# Mutating a nanobody against a lupin FAS1 domain protein

The starting design was a nanobody (VHH) modelled against a FAS1 domain-containing protein from Lupinus luteus.

Target sequence: MKNQASGVIGDFNKAQQDAGITIFVPRDAAFARLPQSLKIQSLPADKKALVIEYHAIHSYYGADILKILVNPFEPTLATEVTNATSFRFSIAQFKGYVVIHTGIGKRSVVMETIYDRKPLAIYSVSDVLLPRDIFQ

Starting nanobody: EVQLQASGGGLVQAGGSLRLSCAASRSILDMILMGWYRQAPGKQRELVASILLSGRAVYPDSVKGRFAISRDNAENTVYLQMNSLKPEDTAVYYCNTLSLGGQQFWGQGTQVTVSS

Modelled complex:
Amino acid sequence: MKNQASGVIGDFNKAQQDAGITIFVPRDAAFARLPQSLKIQSLPADKKALVIEYHAIHSYYGADILKILVNPFEPTLATEVTNATSFRFSIAQFKGYVVIHTGIGKRSVVMETIYDRKPLAIYSVSDVLLPRDIFQ
Amino acid sequence: EVQLQASGGGLVQAGGSLRLSCAASRSILDMILMGWYRQAPGKQRELVASILLSGRAVYPDSVKGRFAISRDNAENTVYLQMNSLKPEDTAVYYCNTLSLGGQQFWGQGTQVTVSS
């Protein structure tokens, strides 16, 4: 028996996979505009947590990267806590703006940079990100 | 509004440890991000640690491996364990929380001083 490296490989990969975090926070008015059927505060606690985690990506996307990013199936932190195929959204550009589309409602526009210093980026967005996985 | 009470700062020799606490006045289950920032005299405030609702944390390279953030949702408290402290870690440390609606709340500061 010569192979003793299995646990070491796992630890090495974990250390190399600290990709940072990008967060999208809706403005106050975006919550006020939600129809009653889509109000997040009435959700059970576990589903509310998934909606919250749907607003975060396990990658640091500084402004320079974000404005050219195109991914129709971007995984979120909600993807990580559920499974590899759920709780994703589209990031693309439209008329010079970064837009996010969840499959429900209007595209949400990335507006202001609240914080951008590696490993953390935070942006405001025009609309609440509503996962179709919950609000079908 | 959320009020944040930071505590645990003090004077410690290089190589020592401190544990900071940040108690929130209401539930932190609605907060997408909680964290610690620090500001030394003449410098801009900088991130030290952030923790998401899931418990995932991020750290800048300057503290990675030495600092650990954790959250206790039942006590509405976030902790920062600081080990292997260096004089360069001397600063006022501020806790912060970010709600999903984009509101940020800041605690007072707690001074950490690391003597050589």

Nothing here was measured: all structures and outcomes are computed predictions. Residues are numbered sequentially along each chain, not by an antibody scheme.

The interface was largely hydrophobic. In CDR1, I32 and L33 rested on target I23. In CDR2, L52 lay against target I21 and L77, while in CDR3, L98 and L100 covered a patch including target V25, F31 and I122. Framework residues Y37 and L47 reached target Y115, P119 and L120. Each round mutated the incumbent, the best design so far.

## Round 1: D30E and L100S

D30 had formed a salt bridge with target K48, and L100 had touched target P26, F31, I52 and H55. With D30E and L100S, predicted binding was weaker. E30 found no steady partner and S100 kept only target F31, so either loss could have been responsible.

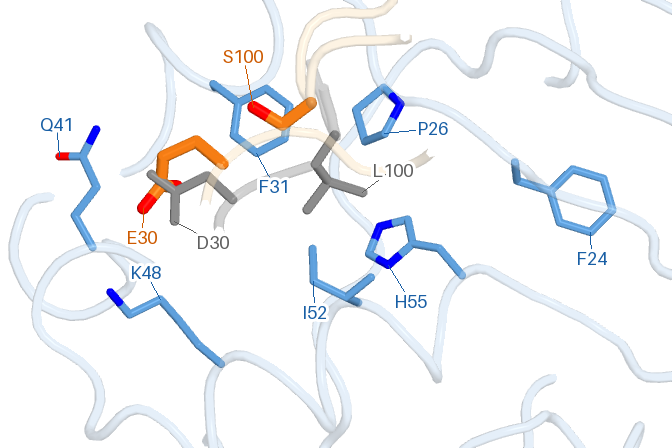
L100S and D30E near target F31, K48 and I52, with old side chains gray, new ones orange and target residues blue. These views use one predicted model apiece and draw its polar contacts as dashes; a bond that most other predictions lack is treated as absent in the text.

## Round 2: S54R and G102S

S54 had made a backbone hydrogen bond to target E53, while G102 grazed target V25 and P26. S54R with G102S was predicted to be advantageous, and this became the incumbent. R54 formed a salt bridge with target E53 and leaned on target V81. Since S102 made only faint contact, the arginine seems the likelier contributor, though it was not tested alone.

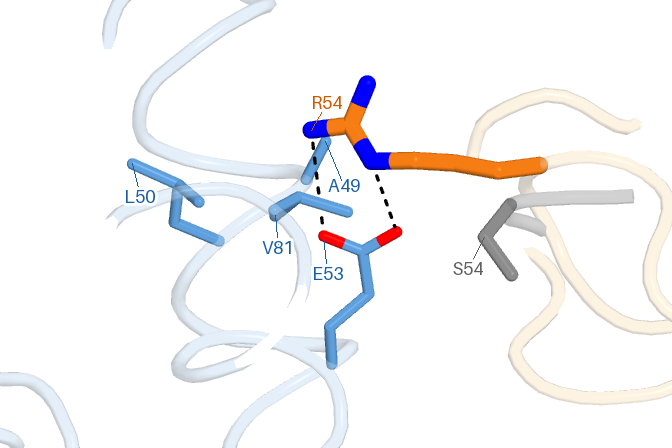
S54R beside target E53 and V81.

## Round 3: I32R and G101Y

I32 had nestled among target I23, I52 and H55, and G101 had skimmed target P26, D28 and F31. I32R and G101Y made the nanobody far less likely to bind, by the model. No reliable pose emerged. A charge in a hydrophobic patch and crowding by tyrosine are both plausible causes.

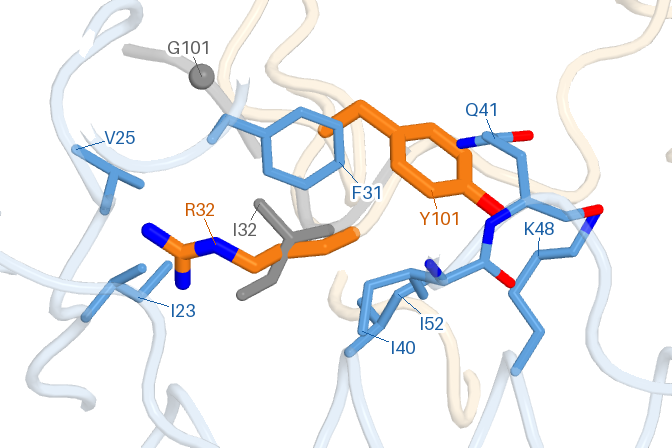
I32R and G101Y laid onto the incumbent's pose, near target I23, F31 and I52.

## Round 4: L98A and G101R

L98A shortened a leucine lying on target I23, V25 and I122, and G101R replaced the glycine near target D28. The pair was predicted to be deleterious. R101 gained a salt bridge to target D28 and contact with target F31, but A98 held nothing steadily. The lost hydrophobic packing may have outweighed the new charge pair.

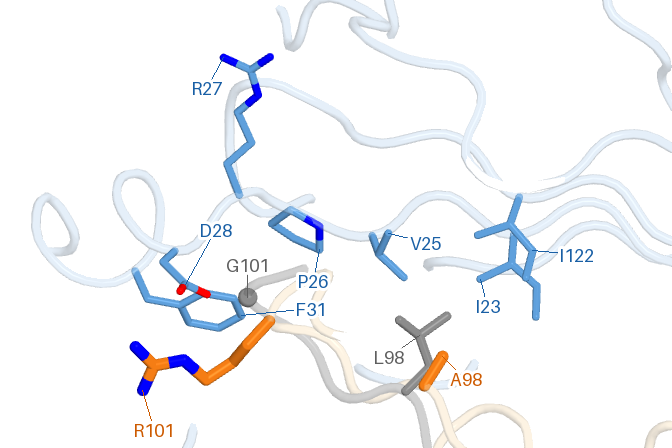
G101R and L98A with target V25, D28 and I122.

## Round 5: L53S and S102I

L53 had touched target A49, I52 and E53, whereas S102 only brushed target V25 and D28. Predicted binding weakened with L53S and S102I. I102 packed against target V25, P26, R27 and S124 and added a backbone hydrogen bond, but S53 scarcely reached the target, perhaps costing more than was gained.

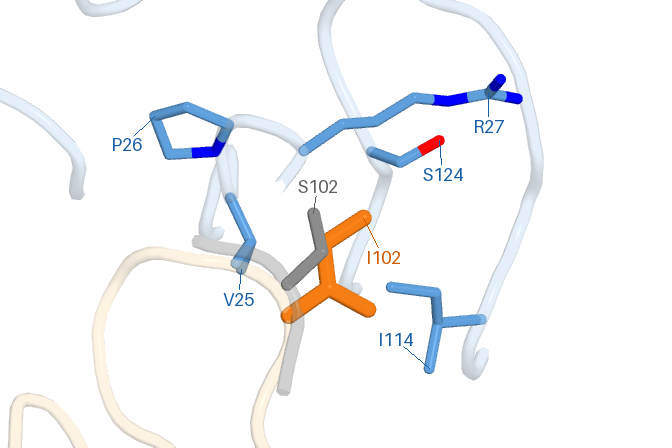
S102I among target V25, P26, R27 and S124.

## Round 6: L52Q, R54K, R56Q and G101T

L52 had rested on target I21 and L77, R54 and R56 had paired with target E53 and E80, and G101 had made little contact. Together, the four mutations were predicted to be severely damaging. Q52 kept its neighbours and T101 added little, but both salt bridges disappeared, as did a hydrogen bond to target H58. Those polar links probably mattered.

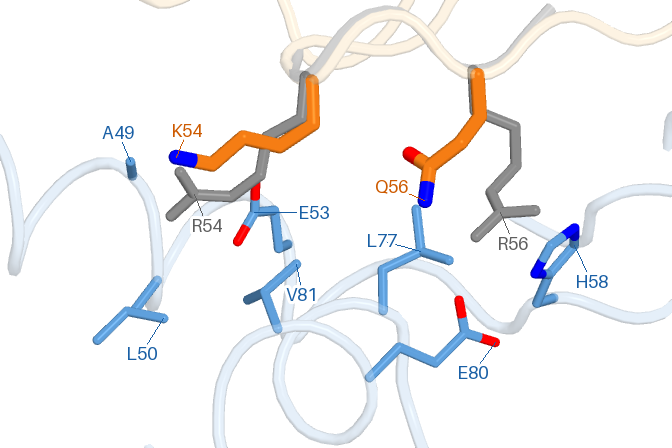
R56Q and R54K near target E53, H58 and E80.

## Round 7: L52R and S102K

L52R replaced the leucine on target I21 and L77, and S102K the serine near target V25. By the model, this variant was less likely to bind. K102 gained packing and a salt bridge with target E112. R52 kept the same hydrophobic neighbours, which may suit a charge poorly, and binder R56 stopped packing against target H58.

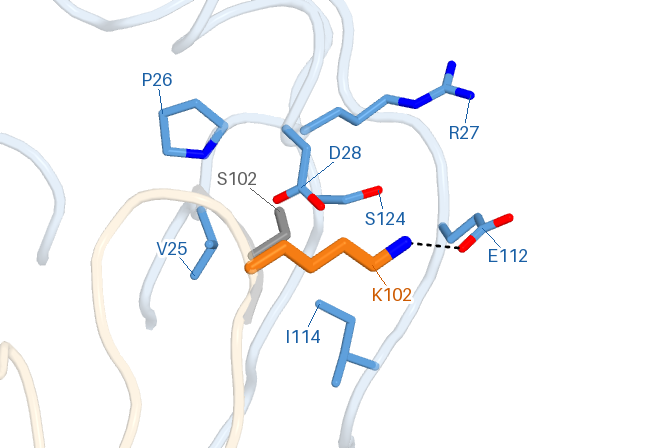
S102K with target V25, E112 and I114.

## Round 8: D30T, L33K, V58I and L98K

D30 had lightly touched target K48, and V58 had met target I21. Between them, L33 and L98 had covered target I23, V25, L120 and I122. Mutating all four left predicted binding much weaker. There was no dependable pose to inspect, but two lysines facing a hydrophobic surface are the natural suspects.

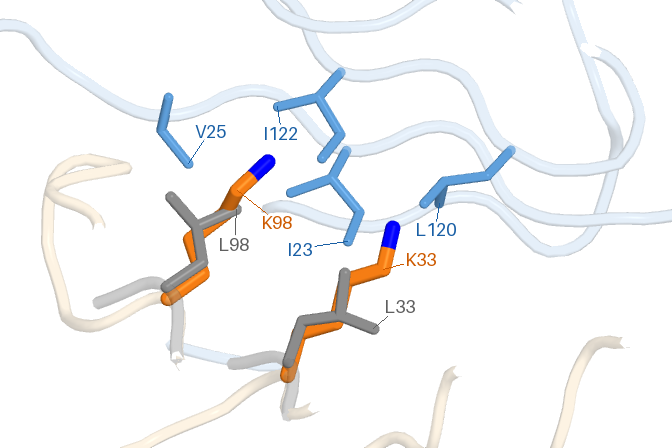
L98K and L33K laid onto the incumbent's pose, by target I23, V25, L120 and I122.

## Round 9: I32T and A57T

I32 had contacted target I23, I52 and H55, while A57 had no steady partner. I32T with A57T was predicted to be about neutral, and the incumbent stayed. T32 retained target I23 and I52, although binder L52 slipped off target L77. Threonine, branched like isoleucine, apparently preserved enough of the shape.

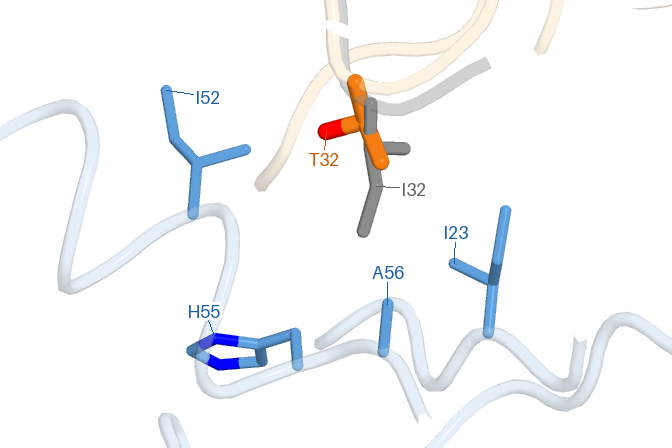
I32T beside target I23, I52 and H55.

## Round 10: L53P and R54S

L53P altered the leucine on target A49, I52 and E53, and R54S removed the arginine paired with target E53. The result was weaker predicted binding. P53 touched only target I52, and S54 offered hydrogen bonds in place of the salt bridge, probably a poor exchange. Proline may also have constrained the loop.

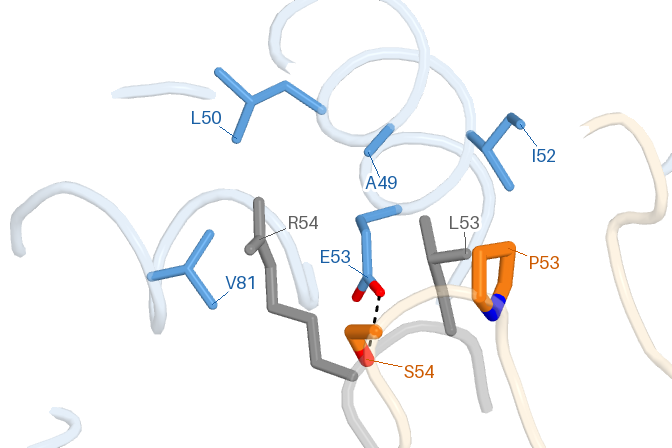
R54S and L53P near target I52, E53 and V81.

## Round 11: S50V, R54K, L100Y and S102L

S50 and S102 had made only glancing contacts, R54 had paired with target E53, and L100 had lain on target F31, I52 and H55. This set was predicted to be strongly deleterious. L102 reached target V25 and I114, but V50 had no steady contact, K54 made no salt bridge and Y100 missed target H55. CDR1 and the framework also lost contacts, suggesting a wider disturbance.

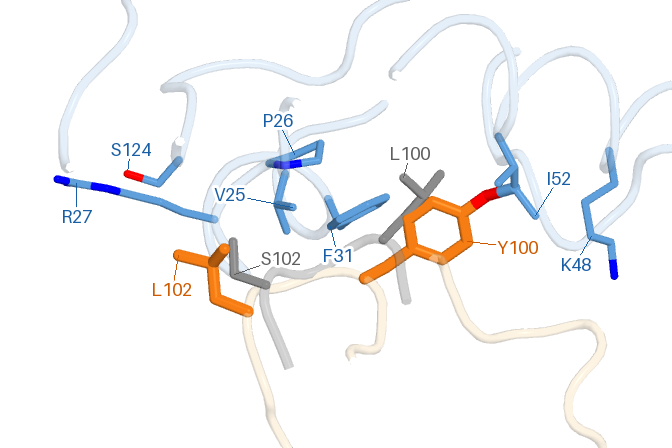
L100Y and S102L with target V25, F31 and I52.

## Round 12: L52W, L53R, R56Y and Q103R

L52 had touched target I21 and L77, and L53 target A49, I52 and E53. R56 had engaged target H58 and E80, while Q103 hardly reached target D28. With all four mutations, predicted binding was stronger, giving a new incumbent.

W52 spread across target I21, I23, I52, A56 and L77 and hydrogen-bonded to target E53. Y56 hydrogen-bonded to target H58 and the backbone of target G20. R53 and R103 formed salt bridges with target E53 and D28, respectively. The aromatic rings plausibly filled the site better while the arginines complemented its acids, but no mutation was isolated.

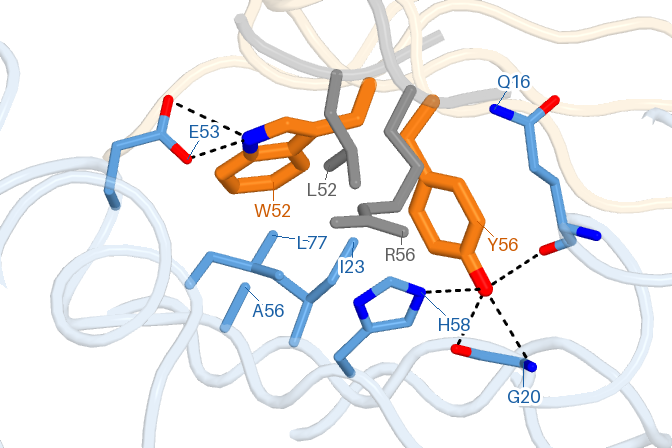
L52W and R56Y among target G20, I23, E53 and H58.

## Round 13: R53D, Y59R, L98Y and S102E

R53 had paired with target E53, and Y59 had grazed target P119. L98 had covered target V25 and I122, and S102 had hydrogen-bonded to the target backbone at V25 and P26. The model rated the fourfold mutant far less likely to bind.

The pose shifted. R59 paired with target D18, but D53 sat against target E53, Y98 lost target V25, and E102 gave up the hydrogen bonds and lay near target D28. Repulsion between acids probably contributed.

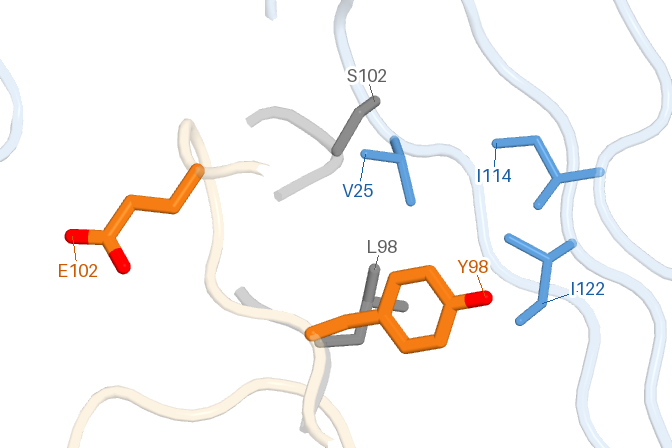
S102E and L98Y near target V25, I114 and I122, with the old binder laid onto the new pose.

## Round 14: W52L, R54S, Y56R and R103Q

W52 and Y56 had packed broadly around target I21, and R54 and R103 had paired with target E53 and D28. Returning all four to their starting residues was predicted to be damaging. L52 covered less surface and both those salt bridges vanished. Restored bridges from binder R56 and D30 to target E80 and K48 apparently did not compensate.

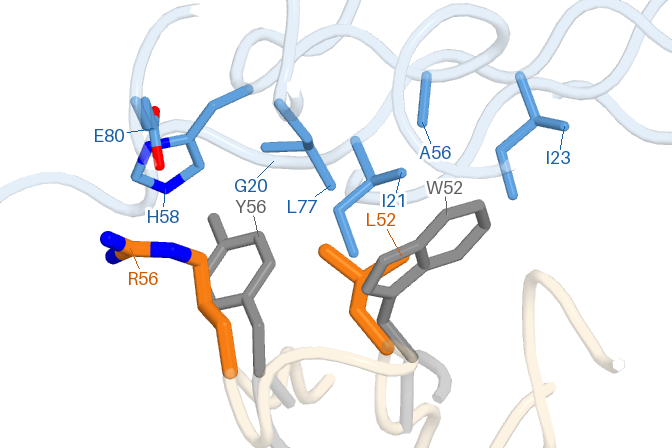
W52L and Y56R with target I21, H58, L77 and E80.

## Round 15: A57D and G101L

A57 had lacked steady contact, while G101 had shared a backbone hydrogen bond with target P26. After A57D and G101L, predicted binding was far weaker. L101 traded that bond for contact with target F31, D57 found no partner, and CDR2 lost some packing. These modest changes do not readily explain so large a drop.

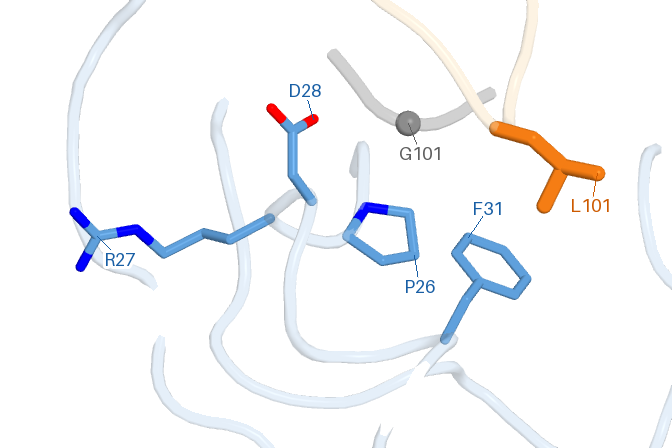
G101L near target P26, D28 and F31.

## Round 16: M31F and G101S

M31F changed a binder residue with no steady target contact, and G101S the glycine bonded to target P26. The pair was predicted to be beneficial and was carried forward. S101 hydrogen-bonded to target D28 and touched target F31, while binder S102 settled against target V25. A small hydroxyl group may suit this acidic edge. The binder's own F31 made no steady contact, though an indirect contribution remains possible.

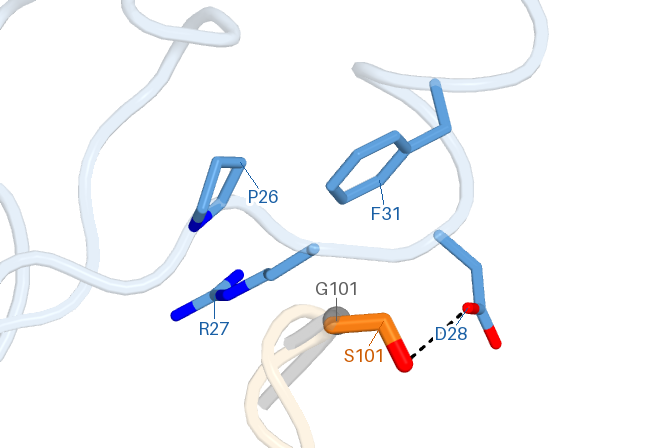
G101S beside target P26, D28 and F31.

## The final design

The best design came from round 16 and carried M31F, L52W, L53R, S54R, R56Y, G101S, G102S and Q103R. Its predicted binding was far stronger than the starting design's, and its interface was modelled with confidence.

Final nanobody: EVQLQASGGGLVQAGGSLRLSCAASRSILDFILMGWYRQAPGKQRELVASIWRRGYAVYPDSVKGRFAISRDNAENTVYLQMNSLKPEDTAVYYCNTLSLSSRQFWGQGTQVTVSS

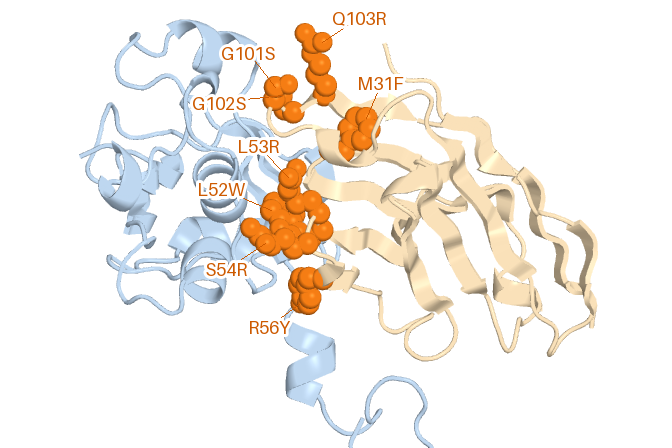
The final complex, with the target pale blue, the binder pale orange and side chains that differ from the start as orange spheres.

## What this target wants from a binder

Because mutations came in groups, preferences at single positions are inferences. The predictions favor a hydrophobic centre, with binder L33, L98 and L100 covering target I23, V25, F31, L120 and I122. Beside it, they favor aromatics that can also hydrogen-bond, at binder positions 52 and 56. Around the edge, they favor arginines at 53, 54 and 103, facing target E53 and D28, and small polar serines at 101 and 102.

Designs fared worse in the model when they put charges at binder positions 32, 33, 52 or 98, resized L98 or L100, gave up R54 even for lysine, or placed acids near target E53 and D28. Larger residues at binder 101 and 102 often added contacts, yet no design carrying one improved predicted binding.